# Nanobody side chains at the thioredoxin interface

The target is thioredoxin.

Target sequence: MTEVLLFTQETCGACATQREKNEGIEDAYPDVEFREVDIQTDLETAEKYGVRKTPTTLVYANGNQTDEFIGIVERDELEAAIERAEQPSTGLAQRLASIVRR

Starting nanobody, numbered sequentially along the chain: EVQLVESGGGLVQPGGSLTLSCAASGSTDNIVLMAWYRQAPGKKRELVAGILSTGGTKYMDSVKGRFTISRDNAKNSVYLQMNSLRAEDTAVYYCTAIVYDPVRFVQWLYWGQGTLVTVSS

All structures and binding outcomes here are computational estimates, and none has been measured.

## The CDR3 and CDR2 loops

The first mutant makes two replacements in the binder's CDR3, R to Y at position 104 and W to Y at position 108. The starting design, which is the initial baseline, cannot be placed reliably on the target, so its residues have no known partners. Following these replacements, the binder is predicted to bind less tightly. Its placement remains uncertain, and the two effects cannot be separated.

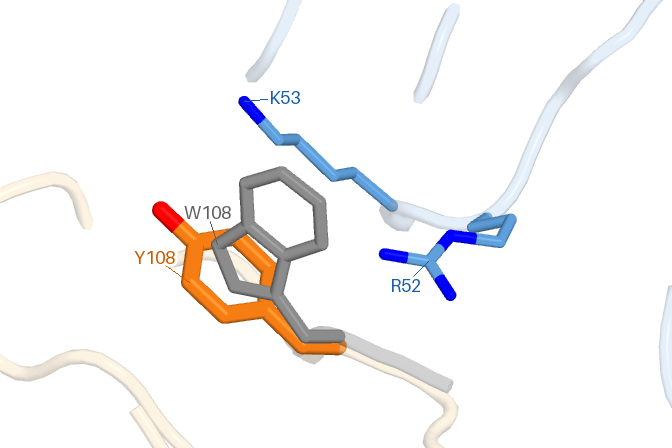
W to Y at position 108, with the old side chain in gray, the new one in orange, and target R52 and K53 in blue. Throughout, dashed lines are the polar contacts of just the one model drawn; the text counts only contacts that most of the models share.

The next mutant pairs F to Y at position 105 with Q to F at position 107, both without assigned contacts. If the binder is given this pair, it is expected to bind worse. No dependable model of the complex emerges to show which replacement is responsible.

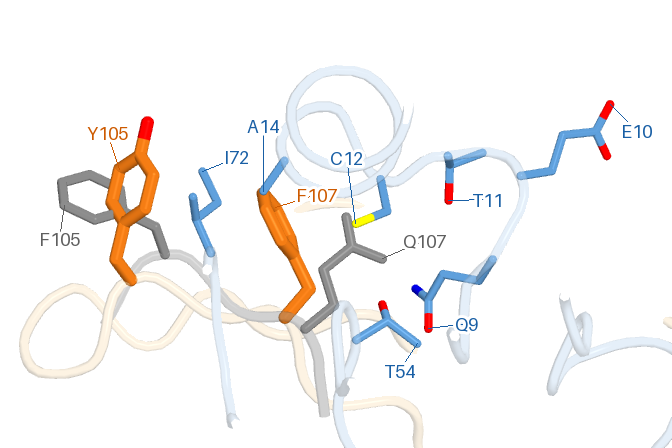
Q to F at position 107 and F to Y at position 105, with target Q9 to C12, A14, T54 and I72.

L to Q at position 109 exchanges a hydrophobic CDR3 side chain, its partners unresolved, for an amide. When it is introduced into the baseline, predicted binding is weakened. The mutant has no settled position either, so the loss of useful nonpolar surface is only a possible explanation.

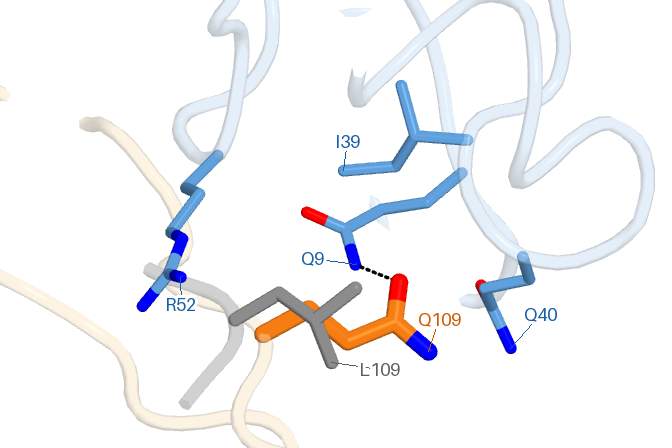
L to Q at position 109, with target Q9, I39, Q40 and R52.

In CDR2, K to N at position 58 removes a positive charge with no established partner. Following this replacement, the binder is expected to hold the target less tightly. The charge might help against an acidic target, but the geometry is too uncertain to show it.

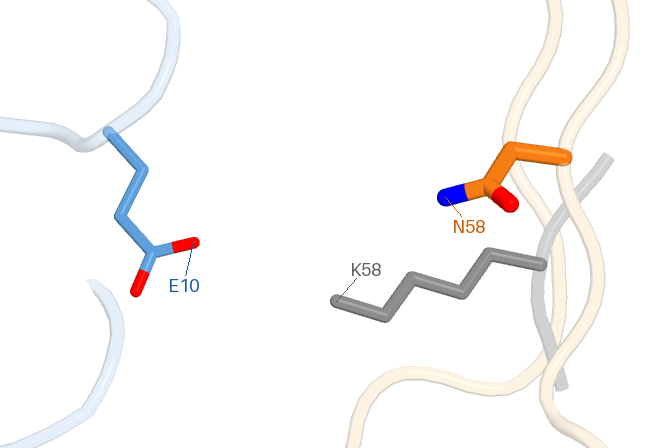
K to N at position 58, with target E10.

V to Q at position 106 puts a longer, polar side chain at another CDR3 site with unknown contacts. Given this replacement, the binder is predicted to bind worse. The complex stays poorly defined, and a preference for hydrophobic residues here is a tentative inference.

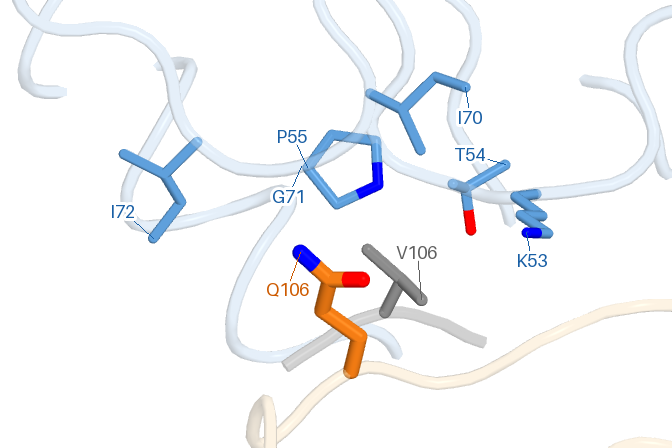
V to Q at position 106, with target K53 to P55 and I70 to I72.

Q to D at position 107 trades a neutral amide, still without defined partners, for a shorter acid. When it enters the baseline, computed binding weakens. Without a trustworthy structure, the effects of charge and shape cannot be told apart, and the starting design remains the baseline.

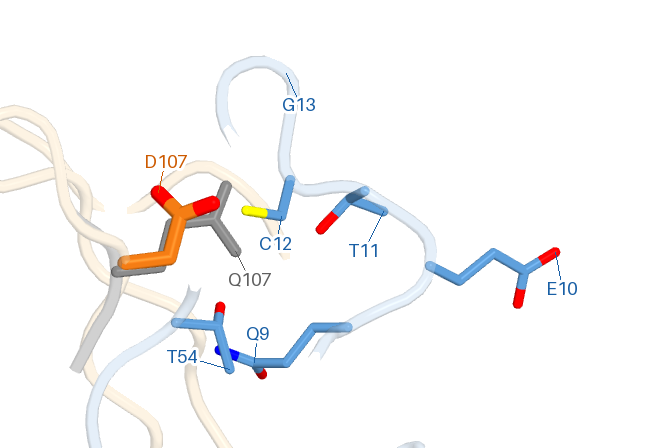
Q to D at position 107, with target Q9 to G13 and T54.

## Around target Q9 and E10

I to T at position 98, at the base of CDR3, replaces a side chain whose contacts are likewise unknown. Following this replacement, the binder is predicted to bind more tightly, and the mutant becomes the baseline. The complex now has a well-defined arrangement, in which binder T98 hydrogen bonds to target Q9. Threonine keeps the branched shape of isoleucine but offers a hydroxyl, which probably suits this polar neighbor better.

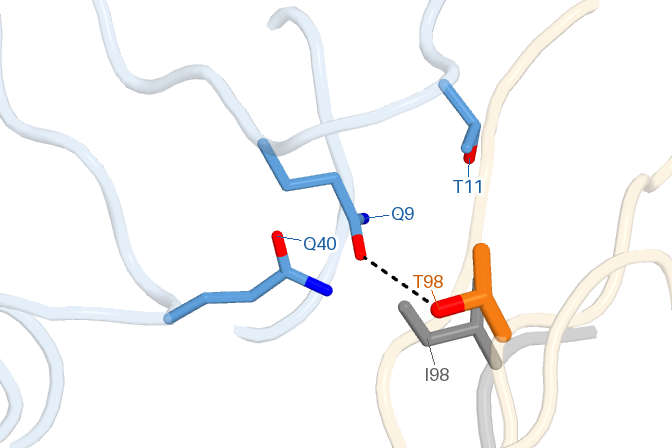
I to T at position 98, with target Q9, T11 and Q40.

Q to N at position 107 shortens the side chain by one carbon. In the baseline, binder Q107 hydrogen bonds to target T11 and the backbone of E10 and rests against C12, while its own backbone bonds to target Q9 and T54. If the binder is given asparagine here, it is expected to bind worse. The defined arrangement is lost, perhaps because an amide closer to the main chain fits the site poorly.

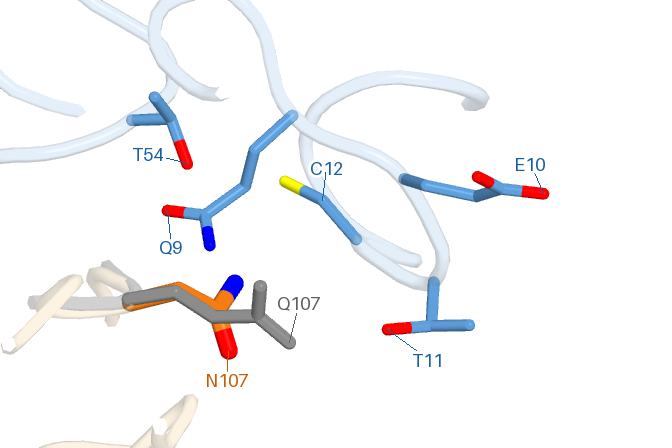
Q to N at position 107, with target Q9 to C12 and T54.

Another mutant combines K to G at position 58 with Q to I at position 107. Binder K58 forms a salt bridge with target E10, and Q107 makes the contacts just described. When both replacements are introduced, predicted binding is greatly weakened. The binder can no longer be placed with confidence. The missing charge and the branched side chain could each contribute, but this mutant isolates neither.

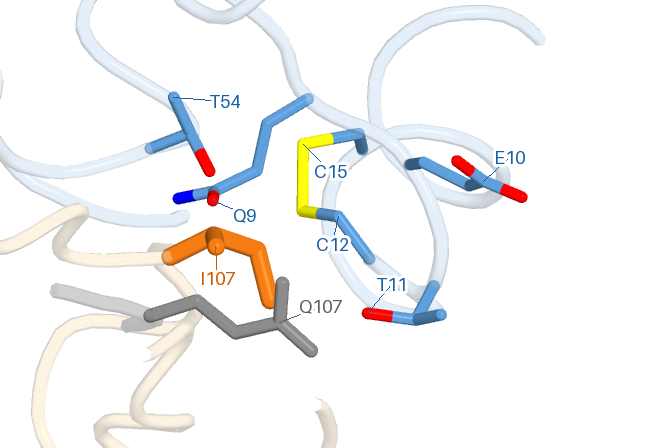
Q to I at position 107, with the mutant laid onto the earlier design's pose beside target Q9 to C12, C15 and T54.

## Along target K53 and its neighbors

V to I at position 106 adds one carbon to a side chain that lies against target T54 and I70. Following this replacement, tighter binding is predicted, and I106 joins T98 in the baseline. Isoleucine keeps both contacts and also reaches target K53, while binder K44 gains contact with target E44. The extra carbon probably fills out a nonpolar patch, to which the long stem of the target's lysine can contribute.

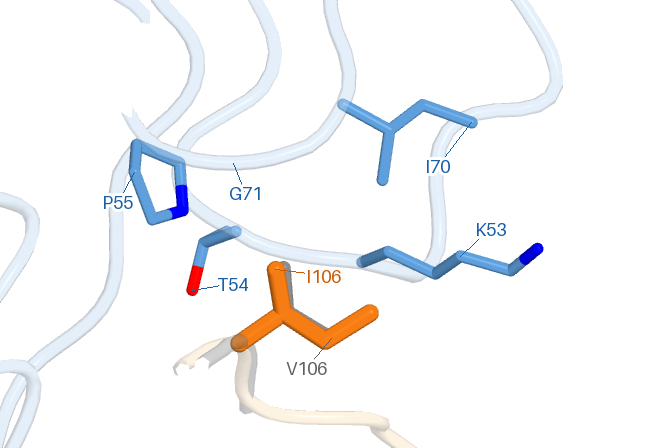
V to I at position 106, with target K53, T54, P55, I70 and G71.

W to V at position 108 swaps a large aromatic ring, which leans on target K53, for a small branched group. If the binder is given this valine, it is expected to bind far better, and the replacement is carried forward. V108 touches the same lysine, so the contacts alone do not explain the gain. One possibility is that less bulk lets the loop seat more comfortably.

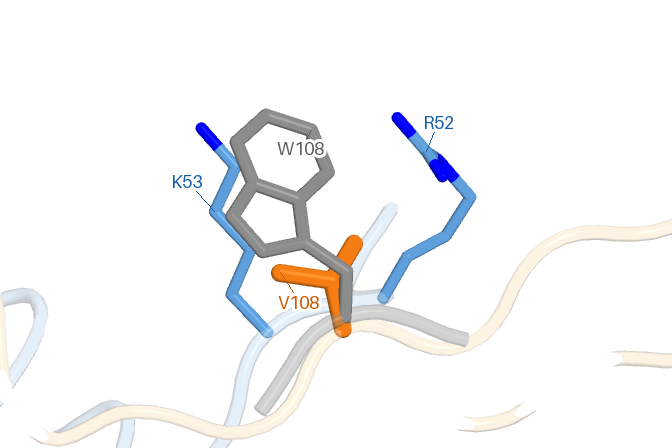
W to V at position 108, with target R52 and K53.

F to L at position 105 alters a side chain that only grazes target A14 and P55. When it is introduced into the baseline, predicted binding is essentially unchanged. Leucine brushes the same two residues, suggesting that so light a contact does not require a ring. The baseline keeps F105.

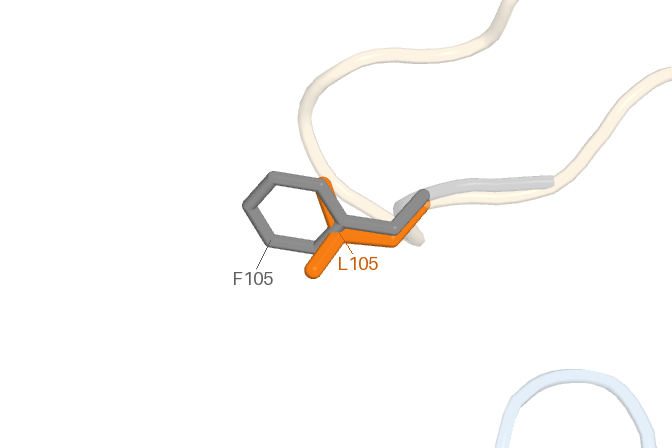
F to L at position 105, with no target residue near enough to be drawn.

V to Y at position 108 places an aromatic ring where valine meets target K53. Following this replacement, the binder is predicted to bind less tightly, so V108 stays. Tyrosine still touches that lysine, and binder W111 even gains contact with target R52. With both tryptophan and tyrosine ranking below valine, the position appears to prefer a compact aliphatic side chain.

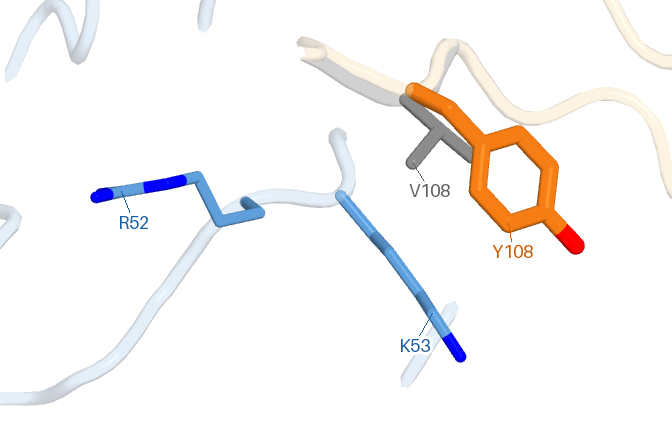
V to Y at position 108, with target R52 and K53.

Y to D at position 100 comes together with V to I at position 108. Binder Y100 has no consistent contact with the target, while V108 sits against target K53. Given both replacements, the binder is expected to bind better, and both enter the baseline. D100 also lacks a steady partner, and I108 keeps the lysine contact. Nearby, binder F105 now meets target I72, and binder Q107 gains a hydrogen bond to the backbone of target C12. The loop may have settled slightly, but neither replacement can be credited alone.

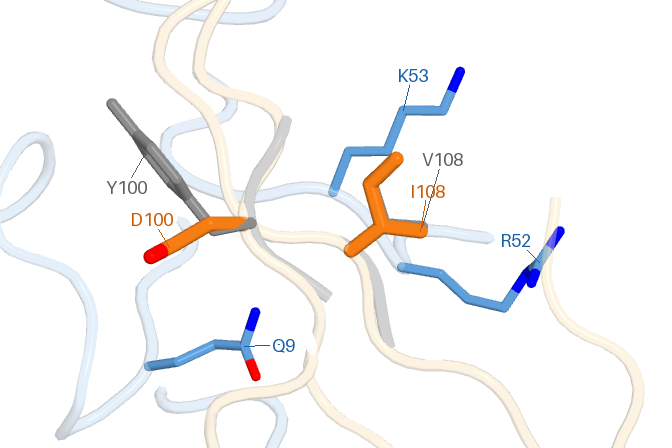
V to I at position 108 and Y to D at position 100, with target Q9, R52 and K53.

The next mutant joins L to K at position 33, in CDR1, with I to Q at position 106. Binder L33 skims target T11 and Q40, and I106 is seated against target K53, T54 and I70. When this pair is introduced, modelled binding is weakened. K33 hydrogen bonds to target Q40, but Q106 makes only glancing contact with target K53, T54, P55 and I70. Binder F105 leaves target I72, and binder R104 is no longer near the like charge of target K53. Looser packing plausibly outweighs the polar benefits, consistent with the earlier glutamine at 106, although K33 may share the cost.

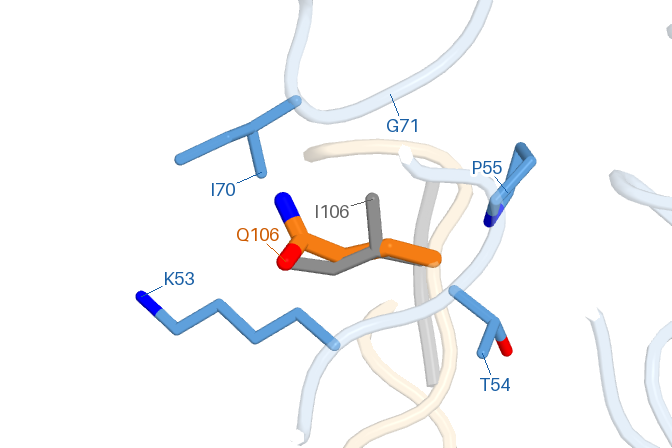
I to Q at position 106, with target K53, T54, P55, I70 and G71.

## The target's Q9 to C12 loop, Q40 and R52

Q to I at position 107 is now made alone. The binder's glutamine lies against target T11 and C12 and hydrogen bonds to both their backbones and to the T11 side chain. Following this replacement, the binder is predicted to bind far less tightly. Isoleucine retains the main-chain bonds to target Q9 and T54 and touches Q9 and C12, but the side-chain hydrogen bonds vanish, as does the bond from binder T98 to target Q9. A branched, nonpolar group probably crowds this polar site and disturbs its neighbors.

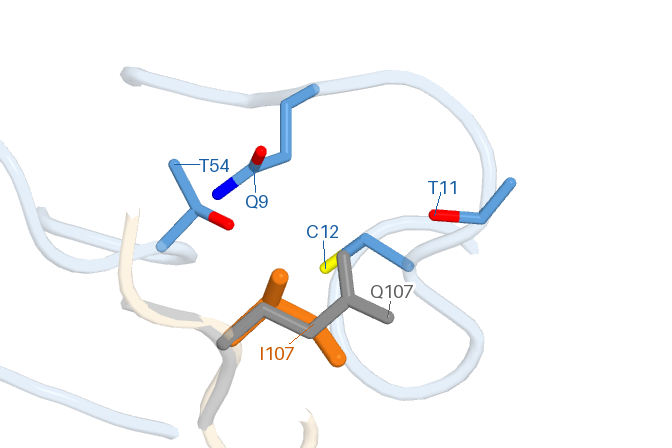
Q to I at position 107, with target Q9, T11, C12 and T54.

T to H at position 98 is paired with Y to E at position 110. Binder T98 hydrogen bonds to target Q9 and Q40, while Y110 scarcely reaches target R52. If the binder is given this pair, it is expected to bind worse. H98 keeps the bond to Q9 but only rests against Q40, and E110 forms a salt bridge with R52. Binder Q107 loses its bond to the backbone of target C12, while gaining contact with target Q9 and a backbone hydrogen bond to target T54. The larger histidine may shift this network, though its effect is not isolated. The new salt bridge does not make the pair favorable.

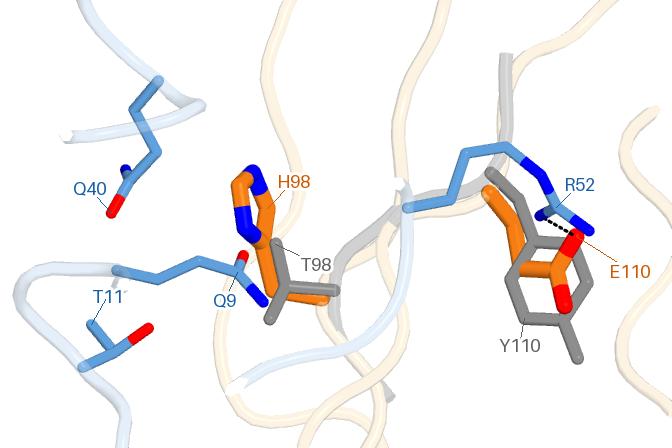
T to H at position 98 and Y to E at position 110, with target Q9, T11, Q40 and R52.

Q to S at position 107 puts a small hydroxyl side chain in place of the glutamine that bonds to target T11 and C12. When it is introduced into the baseline, computed binding is left about the same, and Q107 is retained. Serine keeps the main-chain bonds to target Q9 and T54 and touches Q9 and C12, while binder T98 gains packing against target Q9. Glutamine's side-chain hydrogen bonds therefore seem dispensable. Shape may matter more, since aspartate, asparagine and isoleucine all branch nearer the backbone than glutamine does, and serine does not branch at all.

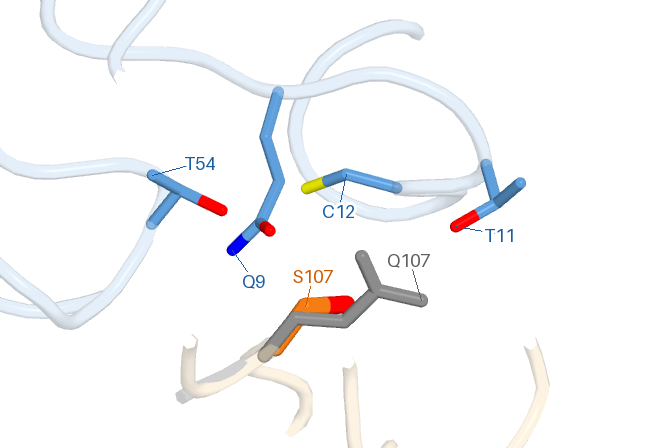
Q to S at position 107, with target Q9, T11, C12 and T54.

## The whole interface

The highest-ranked design carries I to T at position 98, Y to D at position 100, V to I at position 106 and W to I at position 108. It is predicted to bind far better than the starting design, with a confidently modelled interface.

Its sequence is: EVQLVESGGGLVQPGGSLTLSCAASGSTDNIVLMAWYRQAPGKKRELVAGILSTGGTKYMDSVKGRFTISRDNAKNSVYLQMNSLRAEDTAVYYCTATVDDPVRFIQILYWGQGTLVTVSS

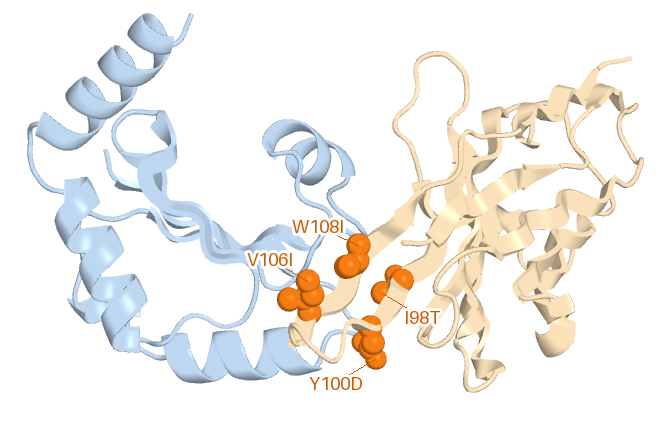
The whole final complex, with the target in pale blue, the binder in pale orange and the side chains that differ from the start as orange spheres.

The predictions favor a binder that holds thioredoxin mainly through CDR3. The backbone of binder Q107 bonds to target Q9 and T54, and that of binder L109 bonds to target R52 while its side chain lies against target I39. The binder's framework adds a second patch, untested by replacement: Y37, R45 and W111 gather around target L43, Y37 bonds to the backbone of target Q40, and K44 forms a salt bridge with target E44.

Within the binder's loop, the predictions favor a small hydrogen-bonding threonine at 98, facing target Q9 and Q40, and glutamine or serine at 107. The flanking residues do best when aliphatic: isoleucine at 106, valine or isoleucine at 108, and leucine at 109. Position 105 accepts phenylalanine or leucine, and the separate value of D100 is unknown. In CDR2, lysine is preferred to asparagine at 58.

The predictions argue against aromatic rings at 108, glutamine at 106 or 109, and aspartate, asparagine or especially isoleucine at 107. They also give little support to adding a hydrogen bond or salt bridge at the edge of the interface if the same mutant disturbs the fit of these central residues.